Side-chain variants of an antibody Fv against a cupin domain protein

A surface that mixes nonpolar patches with charges of both signs asks a binder to cover the former without leaving the latter short of polar partners. The site considered here, on a cupin domain-containing protein from a Chloroflexota bacterium, is of this kind. Its strands present tryptophan, leucine and alanines beside an arginine, and its loops add acidic residues and further arginines.

Target sequence: MEIRRFGPGQRRPDRGSGATGVESALLHAGTTAHITEITLSERAALGPLRSPNDALLIVIEGGGWLALADERQRVASGEAIALPAAVERLLATDGVPLRAILVEFSSPRVLE

Starting Fv sequence: VH: EVTLKESGPALVKPTQTLTLTCTFSGFSLSTPYVSVGWIRQPPGKALEWLANIYWNDKKYYNPSLKNRLTISKDTSKNQVVLTMTNMDPVDTATYYCARSQGYRFDVWGQGTMVTVSS VL: DIQMTQSPSSLSASVGDRVTITCLASEDITVFLAWYQQKPGKAPKLLIYAANFLQSGVPSRFSGSGSGTDYTLTISSLQPEDFATYYCQQDLSYPLTFGGGTKVEIK

The two are predicted to dock like this:
């Protein structure tokens, strides 16, 4: 059994996005999925960025704006949003901090 | 290489209808989330957004002009057409078409000057 | 509708100067702001999007900052080719709206 702690005190700045006010904590790194907790402070943005992988964004606290290419939608706790591969993503807050779980799916291995 | 080019009359009389065609290459309006928009600029003045049309035929118009504007596309010809009714001398401007991705205009045509006078 | 107010409307500067242009939104646009450069007789060119992301091919002397309603374009060391008019645009929602422009002139 492997137990991973997350939440306050376990998060680190998310330097891969180049965003201020974005922190993350690794929950799982496997061959089929990579799962992180992500937090945005009240005036932060994650992206714009593209990923080669499909993902699921699960908002567990707070809310903000999610942009997927030409779509702009408010998102809030209790919502899960599919993030298609290769589509530009931007998640941003406008006064309320946001906490989410990001599940990024790996492409299936092609058996030779 | 992505390019856009505007075509239409350089001179229009008051009350006439203006029809502008944007012909583009290097991308397709069959590609999801891609849009073409129209923006105008009166001489020495600021940019004003007019309309956008998306790959899925969704259309958005500047509400101050929406009863005068019609936008349409022909994906097979790589064309977008803007029609503006009841032209007035205040509509004298350079008219641009531009590709939009994420609501920002990343590639612009050269523009076409339209003068409205008697 | 979201109104965009630019200041100043014009400024004069010398080559090598640091230039700062301000754009104010009438409502919170989060970070959904783009900056354009326009030279006389030419179409606008996208410089910055999402408030602070440089468009490909834009020199690093250009930078953007801000969130909410207050946004800034900075040119760290003005070059001769940077004398132009600069526009901000909110890209949060339709109708898309532009600022009034800031003309940067040689001193």
């Amino acid at each position: 059994m492997e137990i991973r702690r997350f939440g306050p005190g376990q998060r680190r700045p998310d330097r891969g996005s180049g965003a201020t006010g974005v922190e993350s904590a690794l929950l799982h790194a496997g061959t089929t999925a990579h799962i992180t907790e992500i937090t945005l402070s009240e005036r932060a943005a994650l992206g714009p960025l593209r990923s080669p992988n499909d993902a699921l964004l699960i908002v567990i606290e707070g809310g903000g704006w999610l942009a997927l290419a030409d779509e702009r939608q408010r998102v809030a706790s209790g919502e899960a949003i599919a993030l298609p591969a290769a589509v530009e993503r931007l998640l941003a807050t406008d006064g309320v901090p946001l906490r989410a779980i990001l599940v990024e799916f790996s492409s299936p291995r092609v058996l030779e | 290489e992505v390019t856009l080019k505007e075509s239409g009359p350089a001179l229009v009389k008051p009350t006439q209808t203006l029809t502008l065609t944007c012909t583009f290459s290097g991308f397709s309006l069959s590609t999801p989330y891609v849009s073409v928009g129209w923006i105008r600029q009166p001489p020495g003045k600021a940019l004003e957004w007019l309309a956008n049309i998306y790959w899925n035929d969704k259309k958005y118009y500047n509400p101050s002009l929406k009863n005068r504007l019609t936008i349409s596309k022909d994906t097979s010809k790589n064309q977008v057409v803007l029609t503006m009714t009841n032209m007035d001398p205040v509509d004298t401007a350079t008219y641009y078409c531009a590709r939009s991705q994420g609501y920002r205009f990343d590639v612009w045509g050269q523009g076409t000057m339209v003068t409205v006078s008697s | 509708d979201i109104q965009m107010t630019q200041s100043p409307s014009s400024l004069s500067a010398s080559v090598g100067d640091r230039v700062t242009i301000t754009c104010l939104a009438s409502e919170d646009i989060t970070v959904f702001l783009a900056w354009y450069q326009q030279k006389p007789g030419k179409a606008p060119k996208l410089l910055i999007y999402a408030a602070n992301f440089l468009q490909s091919g834009v020199p690093s002397r250009f930078s953007g900052s801000g969130s909410g309603t207050d946004y800034t374009l900075t040119i760290s060391s003005l070059q001769p080719e940077d004398f132009a008019t600069y526009y901000c645009q909110q890209d949060l929602s339709y109708p898309l709206t532009f600022g009034g422009g800031t003309k940067v002139e040689i001193k």

All structures and binding effects described here are inferred by computation, and none is measured. Numbering is sequential along each chain and follows no antibody scheme. Antibody residues are labelled heavy or light, and all others belong to the target. The designs form a ranked series in which each is compared with the parent sequence, meaning the best design up to that point.

1. Light T30F, in CDR-L1, is far inferior to the parent sequence by the score. Light T30 rests against target W65, A92 and D94, where strand meets loop, whereas the phenylalanine design cannot be placed on the target with confidence. A plausible inference is that the ring is too large for this space. Threonine is retained.

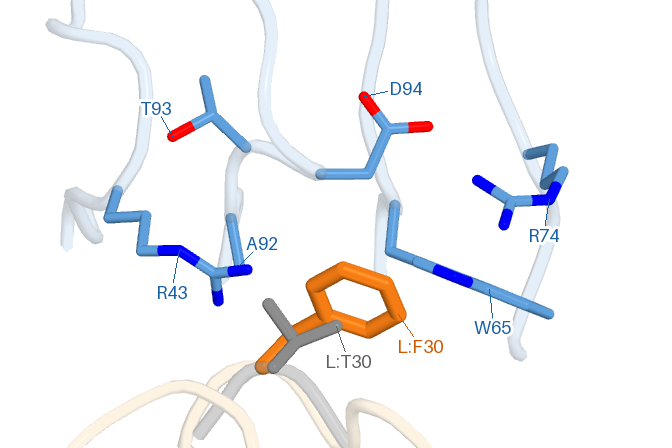
Light T30F near target W65, A92 and D94, with the old side chain in gray, the new one in orange and target residues in blue. Here and below, any dashes link polar atoms that lie close in one sampled model; the description keeps to bonds found in a majority of the models.

2. Light D91M, in CDR-L3, leaves the score essentially unchanged. Both residues hydrogen-bond to target R72 through the backbone, an interaction that needs no carboxylate. Elsewhere, heavy S35 and heavy S100 gain hydrogen bonds to target D70, and heavy Y103 exchanges its packing against D70 for contact with L90. These rearrangements bring no net advantage, and the mutation is not adopted.

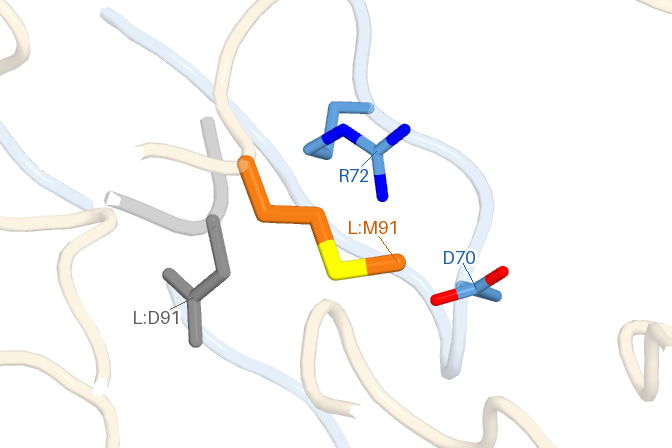
Light D91M with target D70 and R72.

3. Heavy Y33H, in CDR-H1, gives a design that is superior by the score. The tyrosine lies against target A69 and E71, while the histidine contacts A69 and D70 and forms a hydrogen bond to D70. The compact imidazole may be better placed to offer this carboxylate a polar partner while still covering the alanine. The mutation enters the parent sequence.

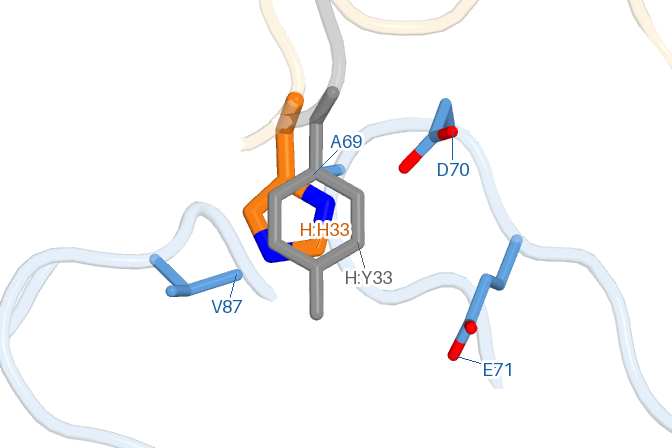
Heavy Y33H beside target A69, D70, E71 and V87.

4. With light D91Y, the design is inferior by the score. The backbone hydrogen bond to target R72 is lost, and the tyrosine only grazes that arginine. Because methionine is tolerated at this position, loss of charge is an unlikely cause. More probably the rigid ring disturbs the geometry that the hydrogen bond requires. Aspartate stays.

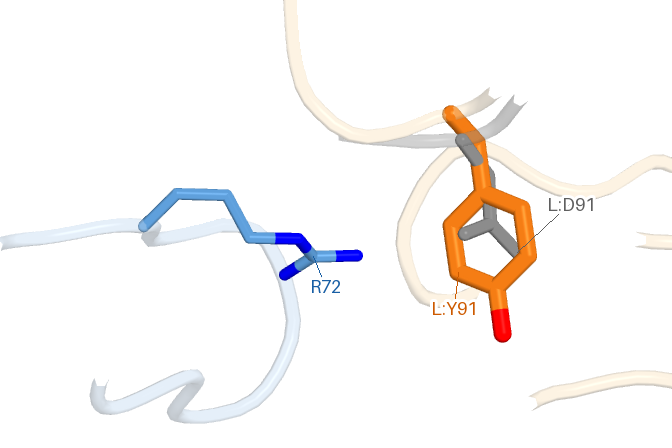
Light D91Y with target R72.

5. The framework mutation light Y49I is inferior to the parent sequence by the score. Isoleucine still contacts target P48, but a branched aliphatic group may cover proline less well than a flat aromatic ring does. Heavy R104 also comes close to target R72, which places positive charges together. Either effect could contribute, and tyrosine is kept.

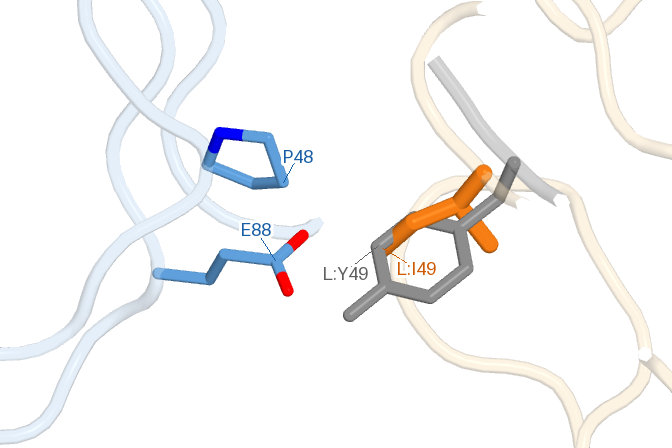
Light Y49I with target P48 and E88.

6. Heavy Y54A, in CDR-H2, proves superior by the score. The tyrosine presses against target D70, whereas the alanine makes no persistent contact with the target. An aromatic ring that screens a carboxylate from water without hydrogen-bonding to it can cost more than it contributes, which may explain why removing this contact helps. The mutation is carried forward with heavy Y33H.

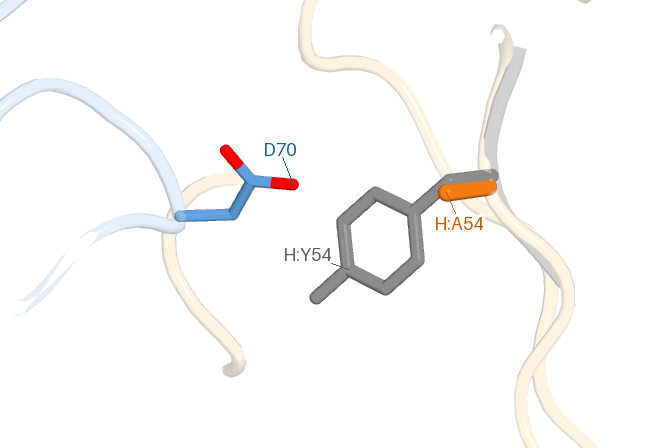
Heavy Y54A with target D70.

7. For light F32M, in CDR-L1, the result is far inferior by the score. Light F32 spans target W65, A67, R72 and L90 on the strand surface, and no reliable binding arrangement is predicted once methionine replaces it. Hydrophobicity alone therefore seems insufficient. A broad, rigid ring probably fits among these side chains in a way that a flexible thioether cannot. Phenylalanine remains.

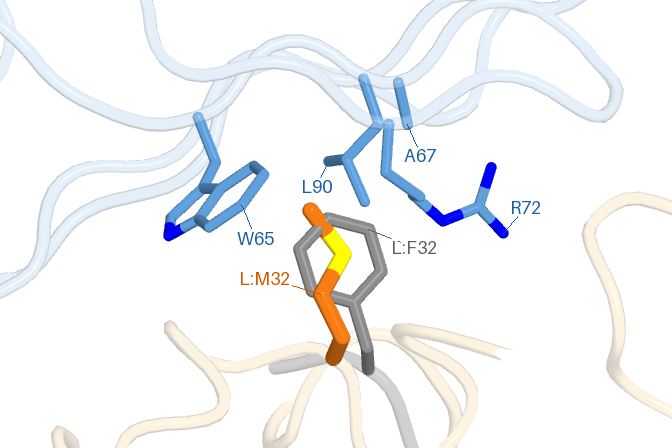
Light F32M among target W65, A67, R72 and L90.

8. Heavy Y103S, in CDR-H3, is superior to the parent sequence by the score. The tyrosine lies against target D70 and R72 and hydrogen-bonds to the D70 backbone. Serine gives up the packing and makes a backbone hydrogen bond to D70, while heavy S35 gains a hydrogen bond to the same residue. Removing the ring plausibly lets small polar groups settle around this aspartate. The parent sequence now carries heavy Y33H/Y54A/Y103S.

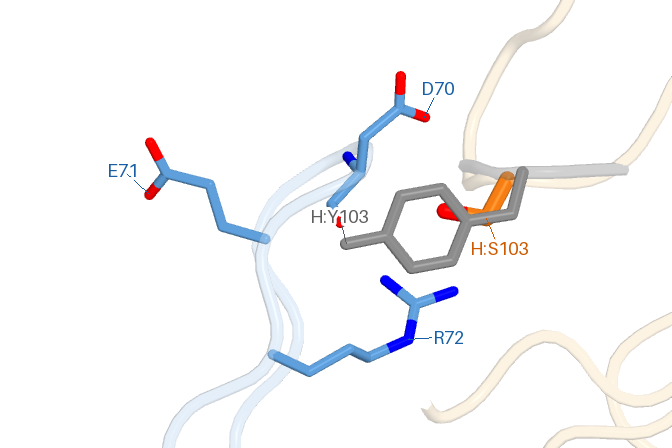
Heavy Y103S beside target D70, E71 and R72.

9. The reversion heavy H33Y is about level with the parent sequence by the score. In this background, histidine and tyrosine both contact target A69 and V87, and the histidine no longer makes the hydrogen bond to D70 seen in design 3. Its earlier advantage thus appears to depend on context, perhaps because other groups now satisfy D70. Histidine is left in place.

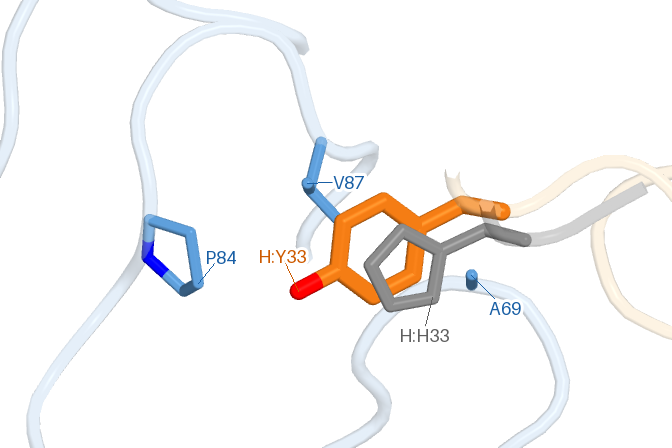
Heavy H33Y with target A69, P84 and V87.

10. Light D91T makes no appreciable difference to the score. In the current parent sequence, light D91 forms both a backbone hydrogen bond and a salt bridge with target R72, and threonine preserves only the former. Taken with designs 2 and 4, this suggests that the backbone interaction matters more than the charge pair. The parent sequence is unchanged.

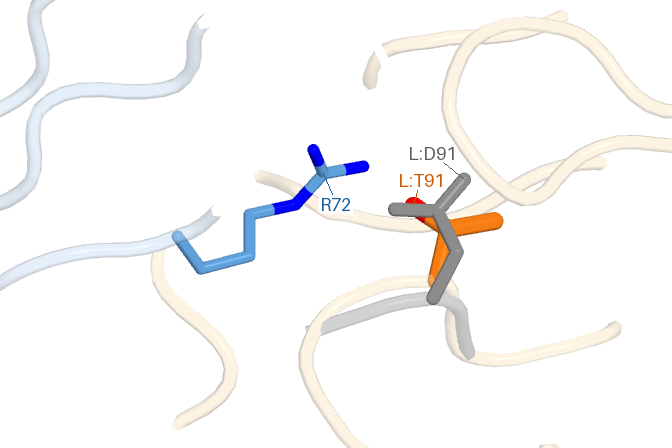
Light D91T with target R72.

11. Light T30V yields a design comparable to the parent sequence by the score. Valine has nearly the same size and branched shape as threonine, and it keeps the contacts with target W65, A92 and D94. Neighbouring light V31 also gains contact with target L90, without evident benefit. The threonine hydroxyl appears dispensable, but the mutation is not carried forward.

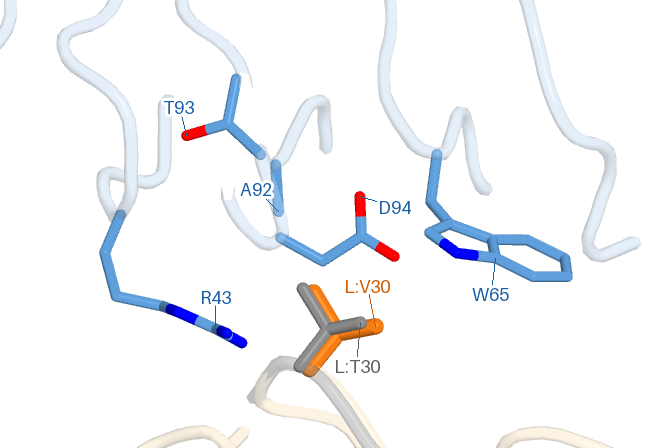
Light T30V near target W65, A92 and D94.

12. Heavy G102Q, in CDR-H3, ranks as inferior by the score. Glycine makes backbone hydrogen bonds to target D70 and R72, and glutamine keeps these while adding contact with A69 and E88. The contacts therefore do not explain the decline. The loop may favor a conformation that is easier for glycine to adopt, and glycine is retained.

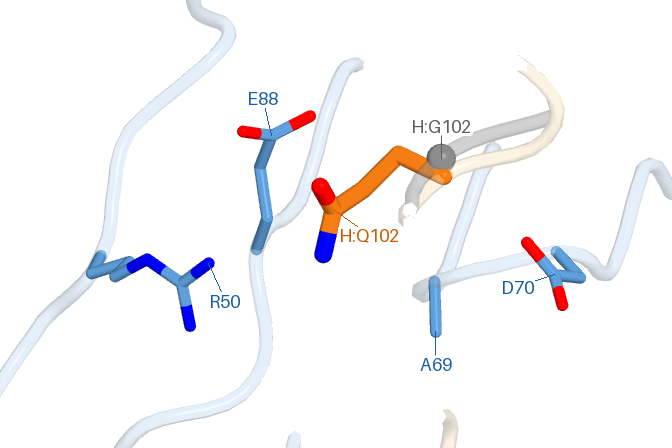
Heavy G102Q with target R50, A69, D70 and E88.

13. The light T30R design is far inferior by the score. Although target D94 might seem to offer arginine a salt bridge, the threonine's fit against W65, A92 and D94 gives way to a complex that cannot be modelled with confidence. Since phenylalanine fares similarly and valine is tolerated, excess size is the simplest inference. The parent sequence keeps threonine.

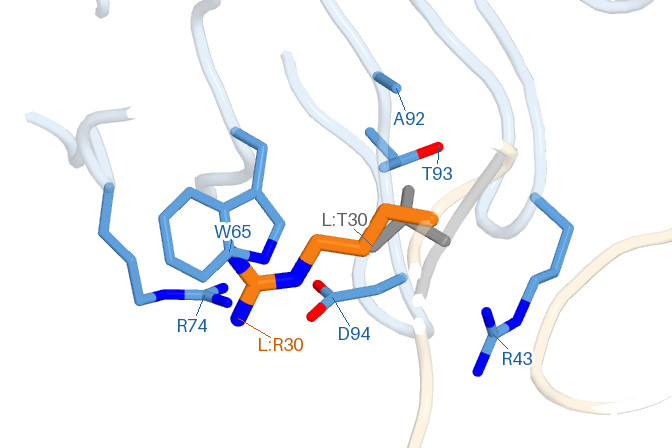
Light T30R, laid onto the parent sequence's pose, near target R43, W65, A92 and D94.

14. Heavy S100K, in CDR-H3, produces a design inferior by the score. The serine only brushes target D70, whereas lysine forms a salt bridge with it but also approaches the like charge of R72. The backbone hydrogen bonds from heavy G102 to D70 and R72 disappear, as does that from heavy S103 to D70. The new ion pair apparently does not repay these costs, and serine stays.

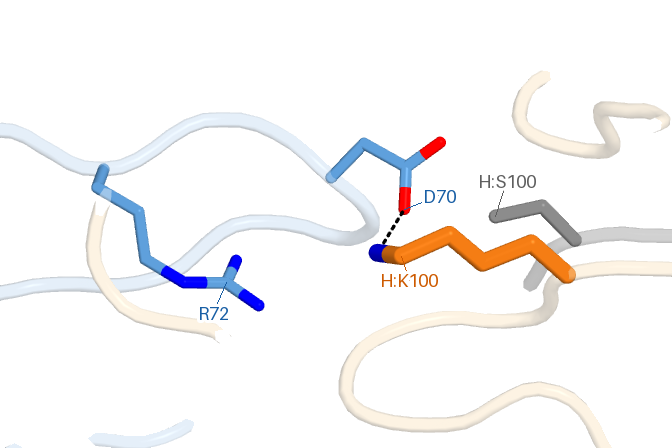
Heavy S100K with target D70 and R72.

15. Heavy G102W is far inferior to the parent sequence by the score. Tryptophan lies against target R50, A69 and E88, but the backbone hydrogen bonds from this position to D70 and R72 are lost. A new hydrogen bond from heavy S103 to R72 does not compensate. The bulky indole probably displaces the loop, which would account for a larger penalty than with glutamine. Glycine is kept.

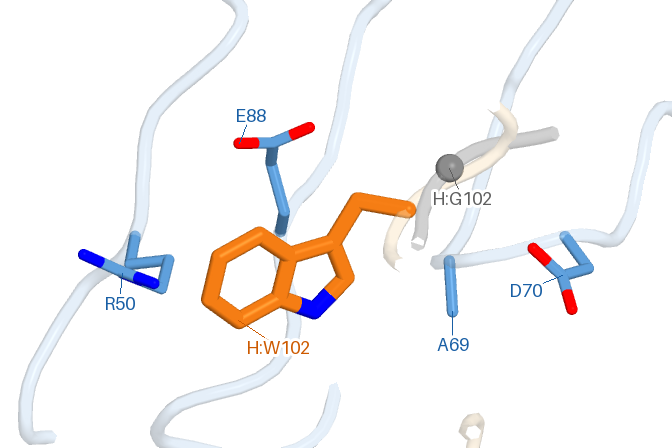
Heavy G102W with target R50, A69, D70 and E88.

The best of the series is design 8, which carries heavy Y33H/Y54A/Y103S and an unaltered light chain. It is far superior to the starting design by the score, and its interface is predicted with confidence.

Final Fv sequence: VH: EVTLKESGPALVKPTQTLTLTCTFSGFSLSTPHVSVGWIRQPPGKALEWLANIAWNDKKYYNPSLKNRLTISKDTSKNQVVLTMTNMDPVDTATYYCARSQGSRFDVWGQGTMVTVSS VL: DIQMTQSPSSLSASVGDRVTITCLASEDITVFLAWYQQKPGKAPKLLIYAANFLQSGVPSRFSGSGSGTDYTLTISSLQPEDFATYYCQQDLSYPLTFGGGTKVEIK

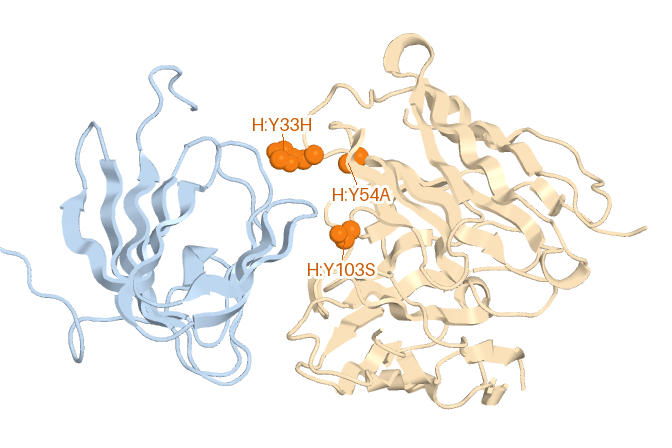
The whole final complex, with the target in pale blue, the antibody in pale orange and the side chains of heavy Y33H/Y54A/Y103S as orange spheres.

The predictions favor a binder that covers the target's nonpolar surface with closely fitted light-chain residues. These are an aromatic ring at light 32 against W65, A67, R72 and L90, a small branched residue such as threonine or valine at light 30, and tyrosine in preference to isoleucine at light 49 over P48. Light 91 accepts aspartate, methionine or threonine, all of which preserve the backbone hydrogen bond to R72. Salt bridges from light D28 to target R43 and from heavy R104 to target E88 are also modelled, although no design tests their contribution.

Around target D70 and R72, the predictions favor small heavy-chain residues and hydrogen bonding, much of it through the backbone. Glycine suits heavy 102, serine suits heavy 100 and 103, and alanine suits heavy 54, after which either histidine or tyrosine serves at heavy 33. They disfavor large side chains at light 30 and heavy 102, loss of the ring at light 32, tyrosine at light 91 or crowded against D70, and a positive charge that reaches D70 at the expense of the surrounding hydrogen bonds.